# Reading a minibinder interface on RaiA

A phenylalanine on a target loop is the landmark of this site, with a glycine-bearing turn and short stretches of helix nearby. The target is the ribosome-associated translation inhibitor RaiA from Lentisphaerota, and the binder is a helical protein of 94 residues. Every structure and effect here comes from computer prediction, with no binding measured.

Target sequence: MEITVSGRHFDVTEQIRQKVIDALTADFADLPLKIISATAVLDVQGNRAIADIVVNIKNLTAKAQVEDFDLYKAIDAAVLKAATQARKYLDKRQHHKNGETLVELEMKNAEKAKAVSEE

Starting binder: SKELEREVNEMLDRMSREELIQLMKEMIEFFEEHPELLREPGARYIYNQVRRFYRKVLAELGSEDEEAARKRIKDFLDFQLVNFLKYYRRVKAQ

Each step alters the running best, initially the starting binder, and is compared with it. Substitutions are always in the binder.

## Step 1

What does lysine in place of Pro41 do to affinity?

Prediction: Lowers it sharply. Pro41, in binder helix 4, rests against target His9 and Gln45 and forms a backbone hydrogen bond with target Gly46. The variant has no reliable pose, so a long, charged chain may fit this spot poorly.

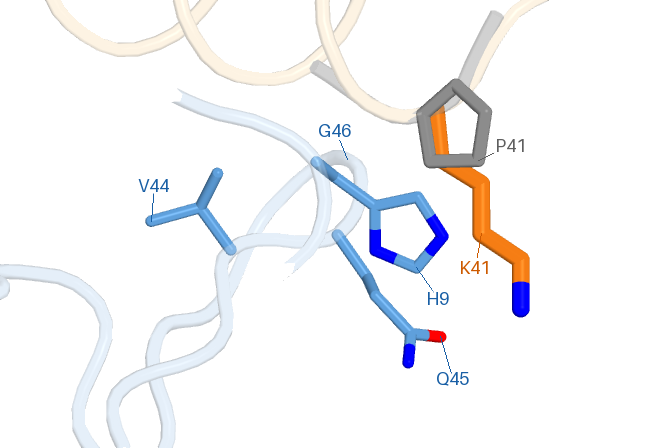
Lysine in place of Pro41, overlaid on the earlier pose near target His9, Gln45 and Gly46, with the old side chain gray, the new orange and the target blue. In every panel, a dashed line is a polar contact in that particular model; the text counts only contacts that most of the models share.

## Step 2

Say we engineer alanine in place of Pro41. Gain, loss, or no real change in binding?

Prediction: A large loss, again without a dependable pose. Since a small side chain fares badly too, bulk and charge cannot be the whole story. Proline's ring probably supplies both packing and backbone rigidity.

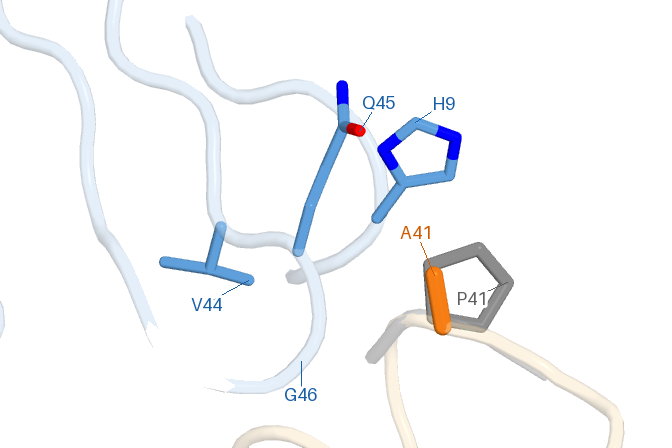
Alanine in place of Pro41, overlaid on the earlier pose near target His9, Gln45 and Gly46.

## Step 3

Taking asparagine in place of Gly42, lysine in place of Arg52 and glutamate in place of Tyr87 together, is the effect on affinity positive, negative or null?

Prediction: Strongly negative, most likely. Originally, binder Gly42 grazes target His9 and Val44, binder Arg52 lies against target Phe69, and binder Tyr87 brushes target His9. The variant cannot be placed with confidence, and no single substitution can be blamed.

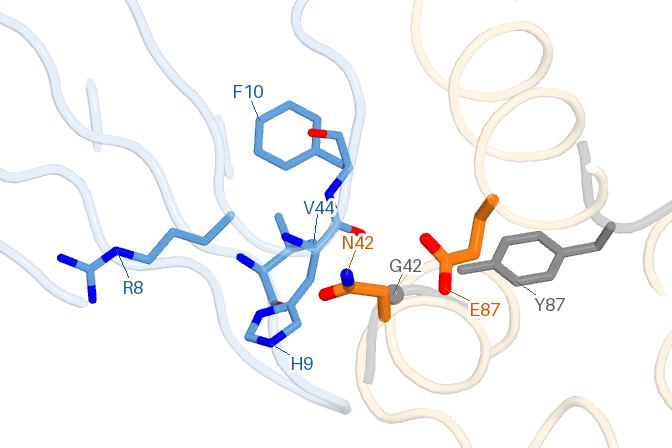
Asparagine in place of Gly42 and glutamate in place of Tyr87, overlaid on the earlier pose near target His9 and Val44.

## Step 4

Do isoleucine in place of Tyr45, glutamate in place of Asp78 and glutamate in place of Lys86 together enhance binding?

Prediction: No, they greatly reduce it, leaving the pose uncertain. Binder Tyr45, in helix 4, packs against target Val44, Gly46, Arg48 and Ala49 and hydrogen-bonds to the backbone of target Phe69 and Leu71. In binder helix 5, Asp78 meets target Gln15 and Lys86 skims target Asp11. Losing tyrosine's ring and hydroxyl is a plausible cause, though it is not isolated here.

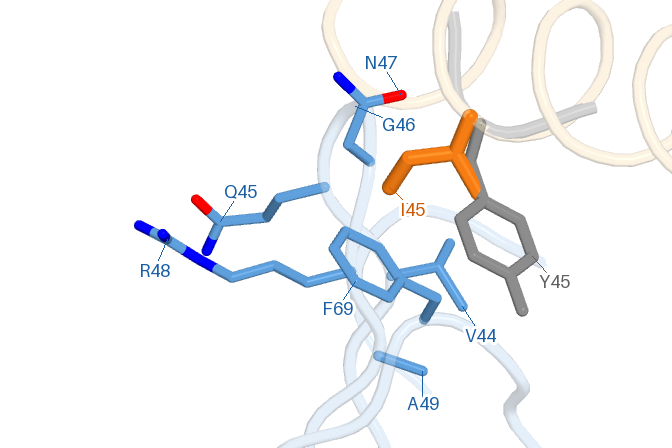
Isoleucine in place of Tyr45, overlaid on the earlier pose near target Val44, Arg48, Ala49 and Phe69.

## Step 5

With glutamine in place of Tyr45, arginine in place of Gln49 and glutamate in place of Asp75, would the binder lose grip?

Prediction: Yes, its grip would loosen greatly. Besides Tyr45's contacts, the changes put at risk binder Gln49's hydrogen bond to the target Phe69 backbone and binder Asp75's backbone bond to target Gln15. No trustworthy pose emerges to show which matters.

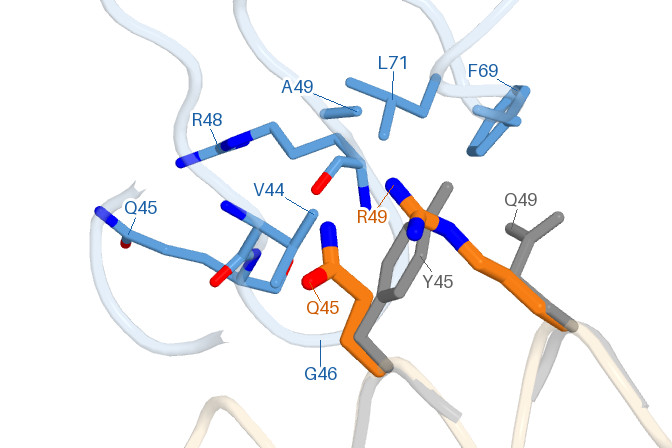
Glutamine in place of Tyr45 and arginine in place of Gln49, overlaid on the earlier pose near target Val44, Phe69 and Leu71.

## Step 6

What does glutamate in place of Asp75 do to affinity on its own?

Prediction: Nothing meaningful, and the running best keeps aspartate. The backbone hydrogen bond to target Gln15 fades to a light touch, so it seems dispensable. This points to binder position 45 or 49 as the trouble in step 5.

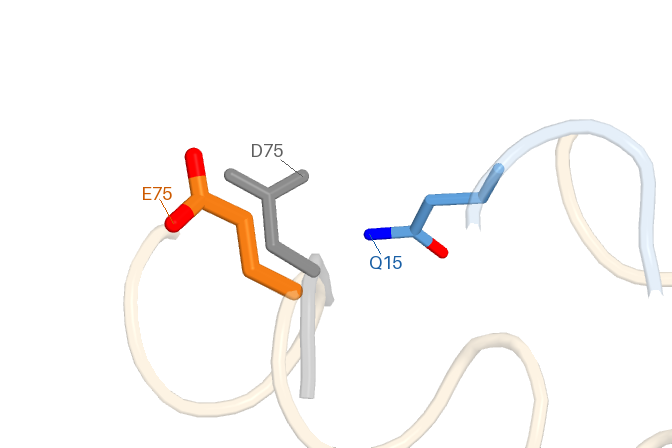
Glutamate in place of Asp75, beside target Gln15.

## Step 7

Say we put serine in place of Gln49. Gain, loss, or no real change?

Prediction: Gain, and this becomes the running best. Serine only grazes target Phe69, giving up glutamine's hydrogen bond, and binder Asn48 loses its bond to target Asn47. Meanwhile, binder Tyr45 gains a backbone hydrogen bond with target Gly46. A smaller neighbor may let the tyrosine settle better.

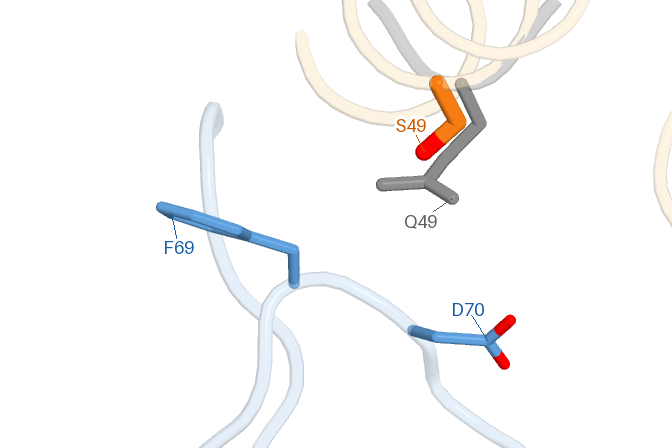
Serine in place of Gln49, beside target Phe69 and Asp70.

## Step 8

Rate aspartate in place of Tyr45 as positive, negative or null for affinity.

Prediction: Strongly negative, most likely, with no credible pose. Aspartate is probably too short to reach the backbone of target Phe69 and Leu71, and it brings a charge where the ring covered nonpolar target Val44 and Ala49.

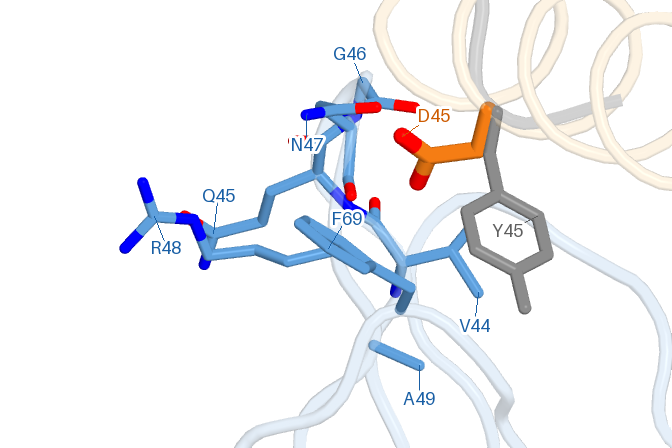
Aspartate in place of Tyr45, overlaid on the earlier pose near target Val44, Ala49 and Phe69.

## Step 9

Does histidine in place of Phe79 enhance binding?

Prediction: No, it reduces binding severely, and the pose becomes unreliable. Phe79, in binder helix 5, nestles among target Thr13, Ile16, Leu71 and Tyr72. This largely hydrophobic patch probably suits a greasy ring better than a smaller, polar one.

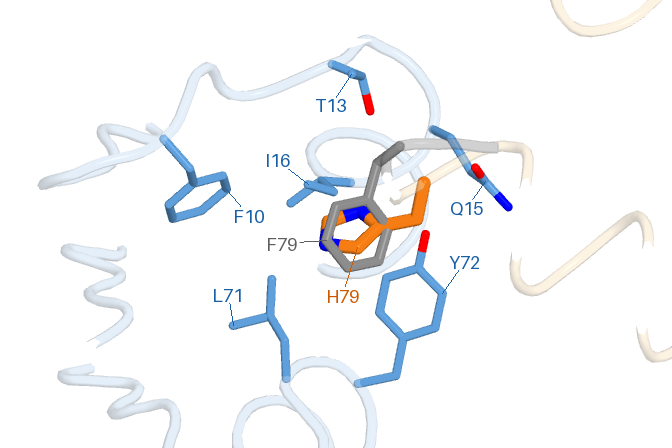
Histidine in place of Phe79, overlaid on the earlier pose near target Thr13, Ile16, Leu71 and Tyr72.

## Step 10

With tryptophan in place of Tyr45, would the binder lose grip?

Prediction: Yes, its grip would loosen greatly. Tryptophan keeps tyrosine's packing and also leans on target Leu71, but loses the hydrogen bonds to the backbone of target Gly46, Phe69 and Leu71. Binder Pro41 also loses its bond to target Gly46, although binder Asn48 regains one to target Asn47. Aromatic bulk is apparently not enough without a well-placed hydroxyl.

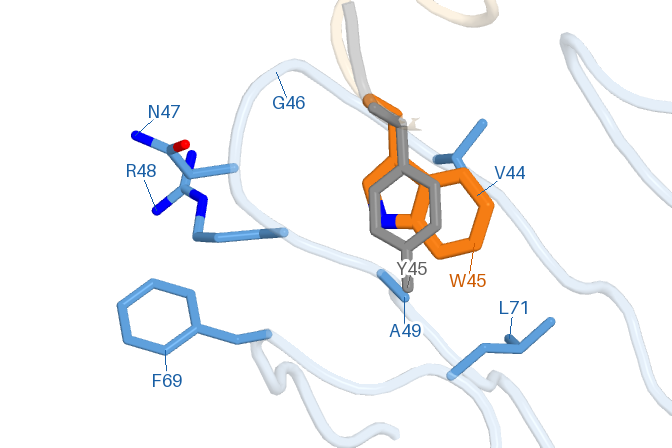
Tryptophan in place of Tyr45, among target Val44, Arg48, Ala49, Phe69 and Leu71.

## Step 11

What does serine in place of Arg44 do to affinity?

Prediction: Raises it, giving a new running best. Arginine, in binder helix 4, merely lies against target Gly46, whereas serine hydrogen-bonds to its backbone. Binder Asn48 now packs against target Gly46 and Asn47, while binder Tyr45 gives up its contacts with that glycine. A short hydroxyl side chain seems well matched to the turn's exposed backbone.

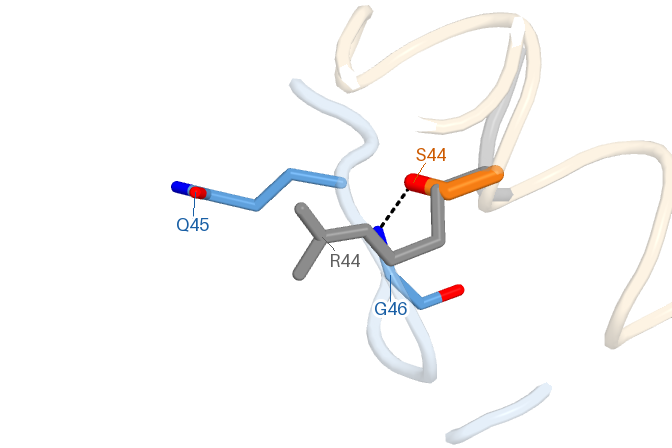
Serine in place of Arg44, beside target Gln45 and Gly46.

## Step 12

Say we combine serine in place of Asp65, leucine in place of Asp78 and valine in place of Leu81. Gain, loss, or no real change?

Prediction: Gain, and all three join the running best. Binder positions 65, in a loop, and 81, in helix 5, make no lasting target contact before or after. Leucine packs against target Gln15 as aspartate did, perhaps more comfortably without the charge. Binder Glu5 adds packing on target Glu14 and a hydrogen bond to the target Gln15 backbone. The credit belongs to the set.

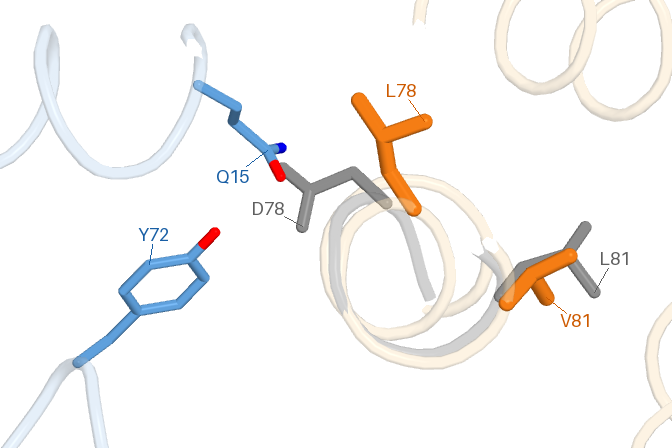
Leucine in place of Asp78 and valine in place of Leu81, with target Gln15 and Tyr72.

## Step 13

Rate alanine in place of Lys86 as positive, negative or null for affinity.

Prediction: Negative, most likely. In the running best, Lys86 now forms a salt bridge with target Asp11, which alanine hardly reaches. Binder Pro41 recovers its backbone bond with target Gly46, but that apparently cannot offset the lost charge pair.

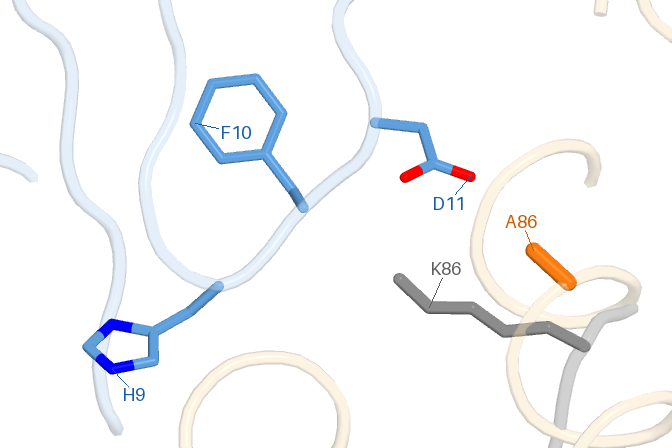
Alanine in place of Lys86, near target His9, Phe10 and Asp11.

## Step 14

Does proline in place of Lys86 enhance binding?

Prediction: No, it reduces binding sharply. The salt bridge to target Asp11 disappears, and proline makes no stable target contact. It probably also distorts binder helix 5, which would explain a heavier cost than alanine's.

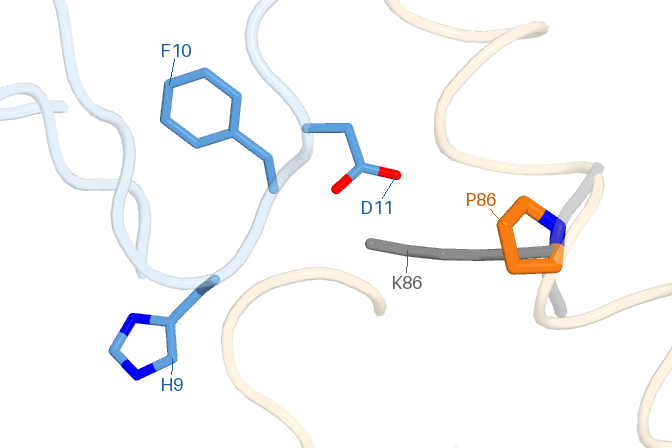
Proline in place of Lys86, near target His9, Phe10 and Asp11.

## Step 15

With tyrosine in place of Glu5, asparagine in place of Tyr45 and histidine in place of Lys86, would the binder lose grip?

Prediction: Yes, its grip would loosen greatly, with no convincing pose. The changes disturb binder Glu5's hold on target Thr13, Glu14 and Gln15, binder Tyr45's packing and hydrogen bonds, and the salt bridge to target Asp11. Their separate costs are unknown.

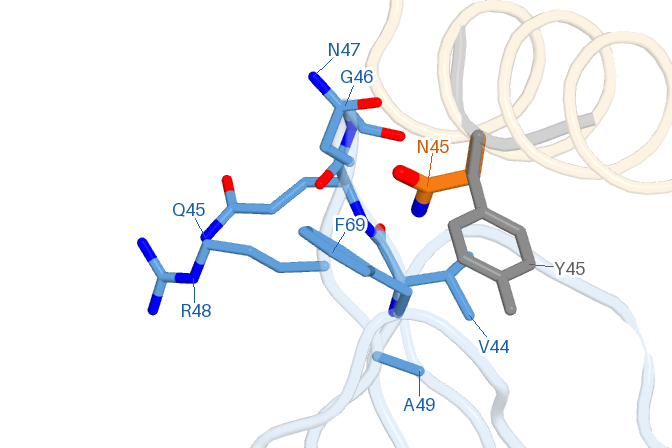
Asparagine in place of Tyr45, overlaid on the earlier pose near target Val44, Arg48, Ala49 and Phe69.

## Step 16

What does leucine in place of Lys2 do to affinity?

Prediction: Nothing meaningful, and the running best keeps lysine. Either side chain rests against target Glu14 from binder helix 1, suggesting that positive charge adds little here.

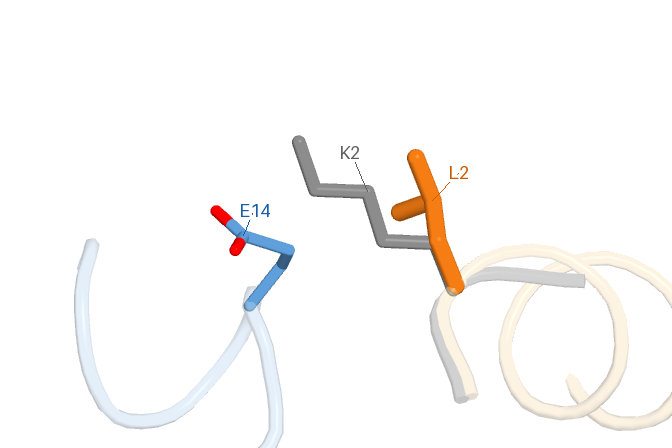
Leucine in place of Lys2, beside target Glu14.

## What this target wants

The best design overall comes from step 12 and carries Ser44, Ser49, Ser65, Leu78 and Val81. It is predicted to bind far better than the start, with a confidently modelled interface.

Final binder: SKELEREVNEMLDRMSREELIQLMKEMIEFFEEHPELLREPGASYIYNSVRRFYRKVLAELGSESEEAARKRIKDFLLFQVVNFLKYYRRVKAQ

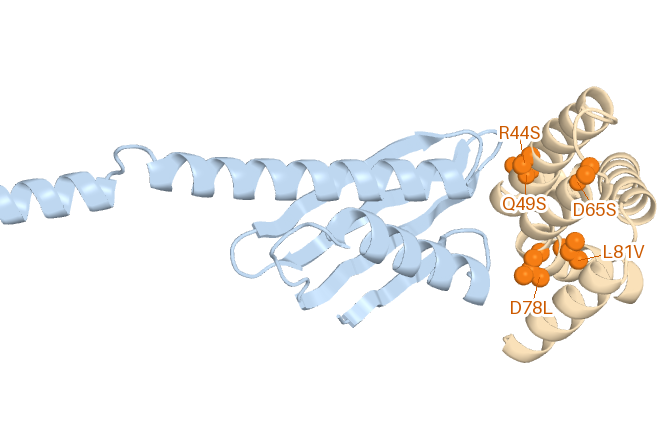
The final complex, with the target pale blue, the binder pale orange and side chains that differ from the start as orange spheres.

On binder helix 4, the predictions favor Pro41 against target His9 and Gln45, and Tyr45 with its ring by target Val44 and Ala49 and its hydroxyl toward the backbone of target Phe69 and Leu71. Around that tyrosine they favor small polar residues: Ser44 bonding to target Gly46, and Ser49 beside target Phe69.

On binder helix 5, they favor hydrophobic Phe79 against target Ile16 and Leu71, and positive Lys86 opposite target Asp11. Leu78 by target Gln15 is supported only as part of a set. Binder Glu5, Asn48, Arg52, Val82 and Asn83 also line the interface but are never tested alone, while positions 2 and 75 tolerate the substitutions tried.

The predictions argue against replacing binder Pro41 or Tyr45, putting a polar ring at position 79, and removing the charge at position 86, especially with proline.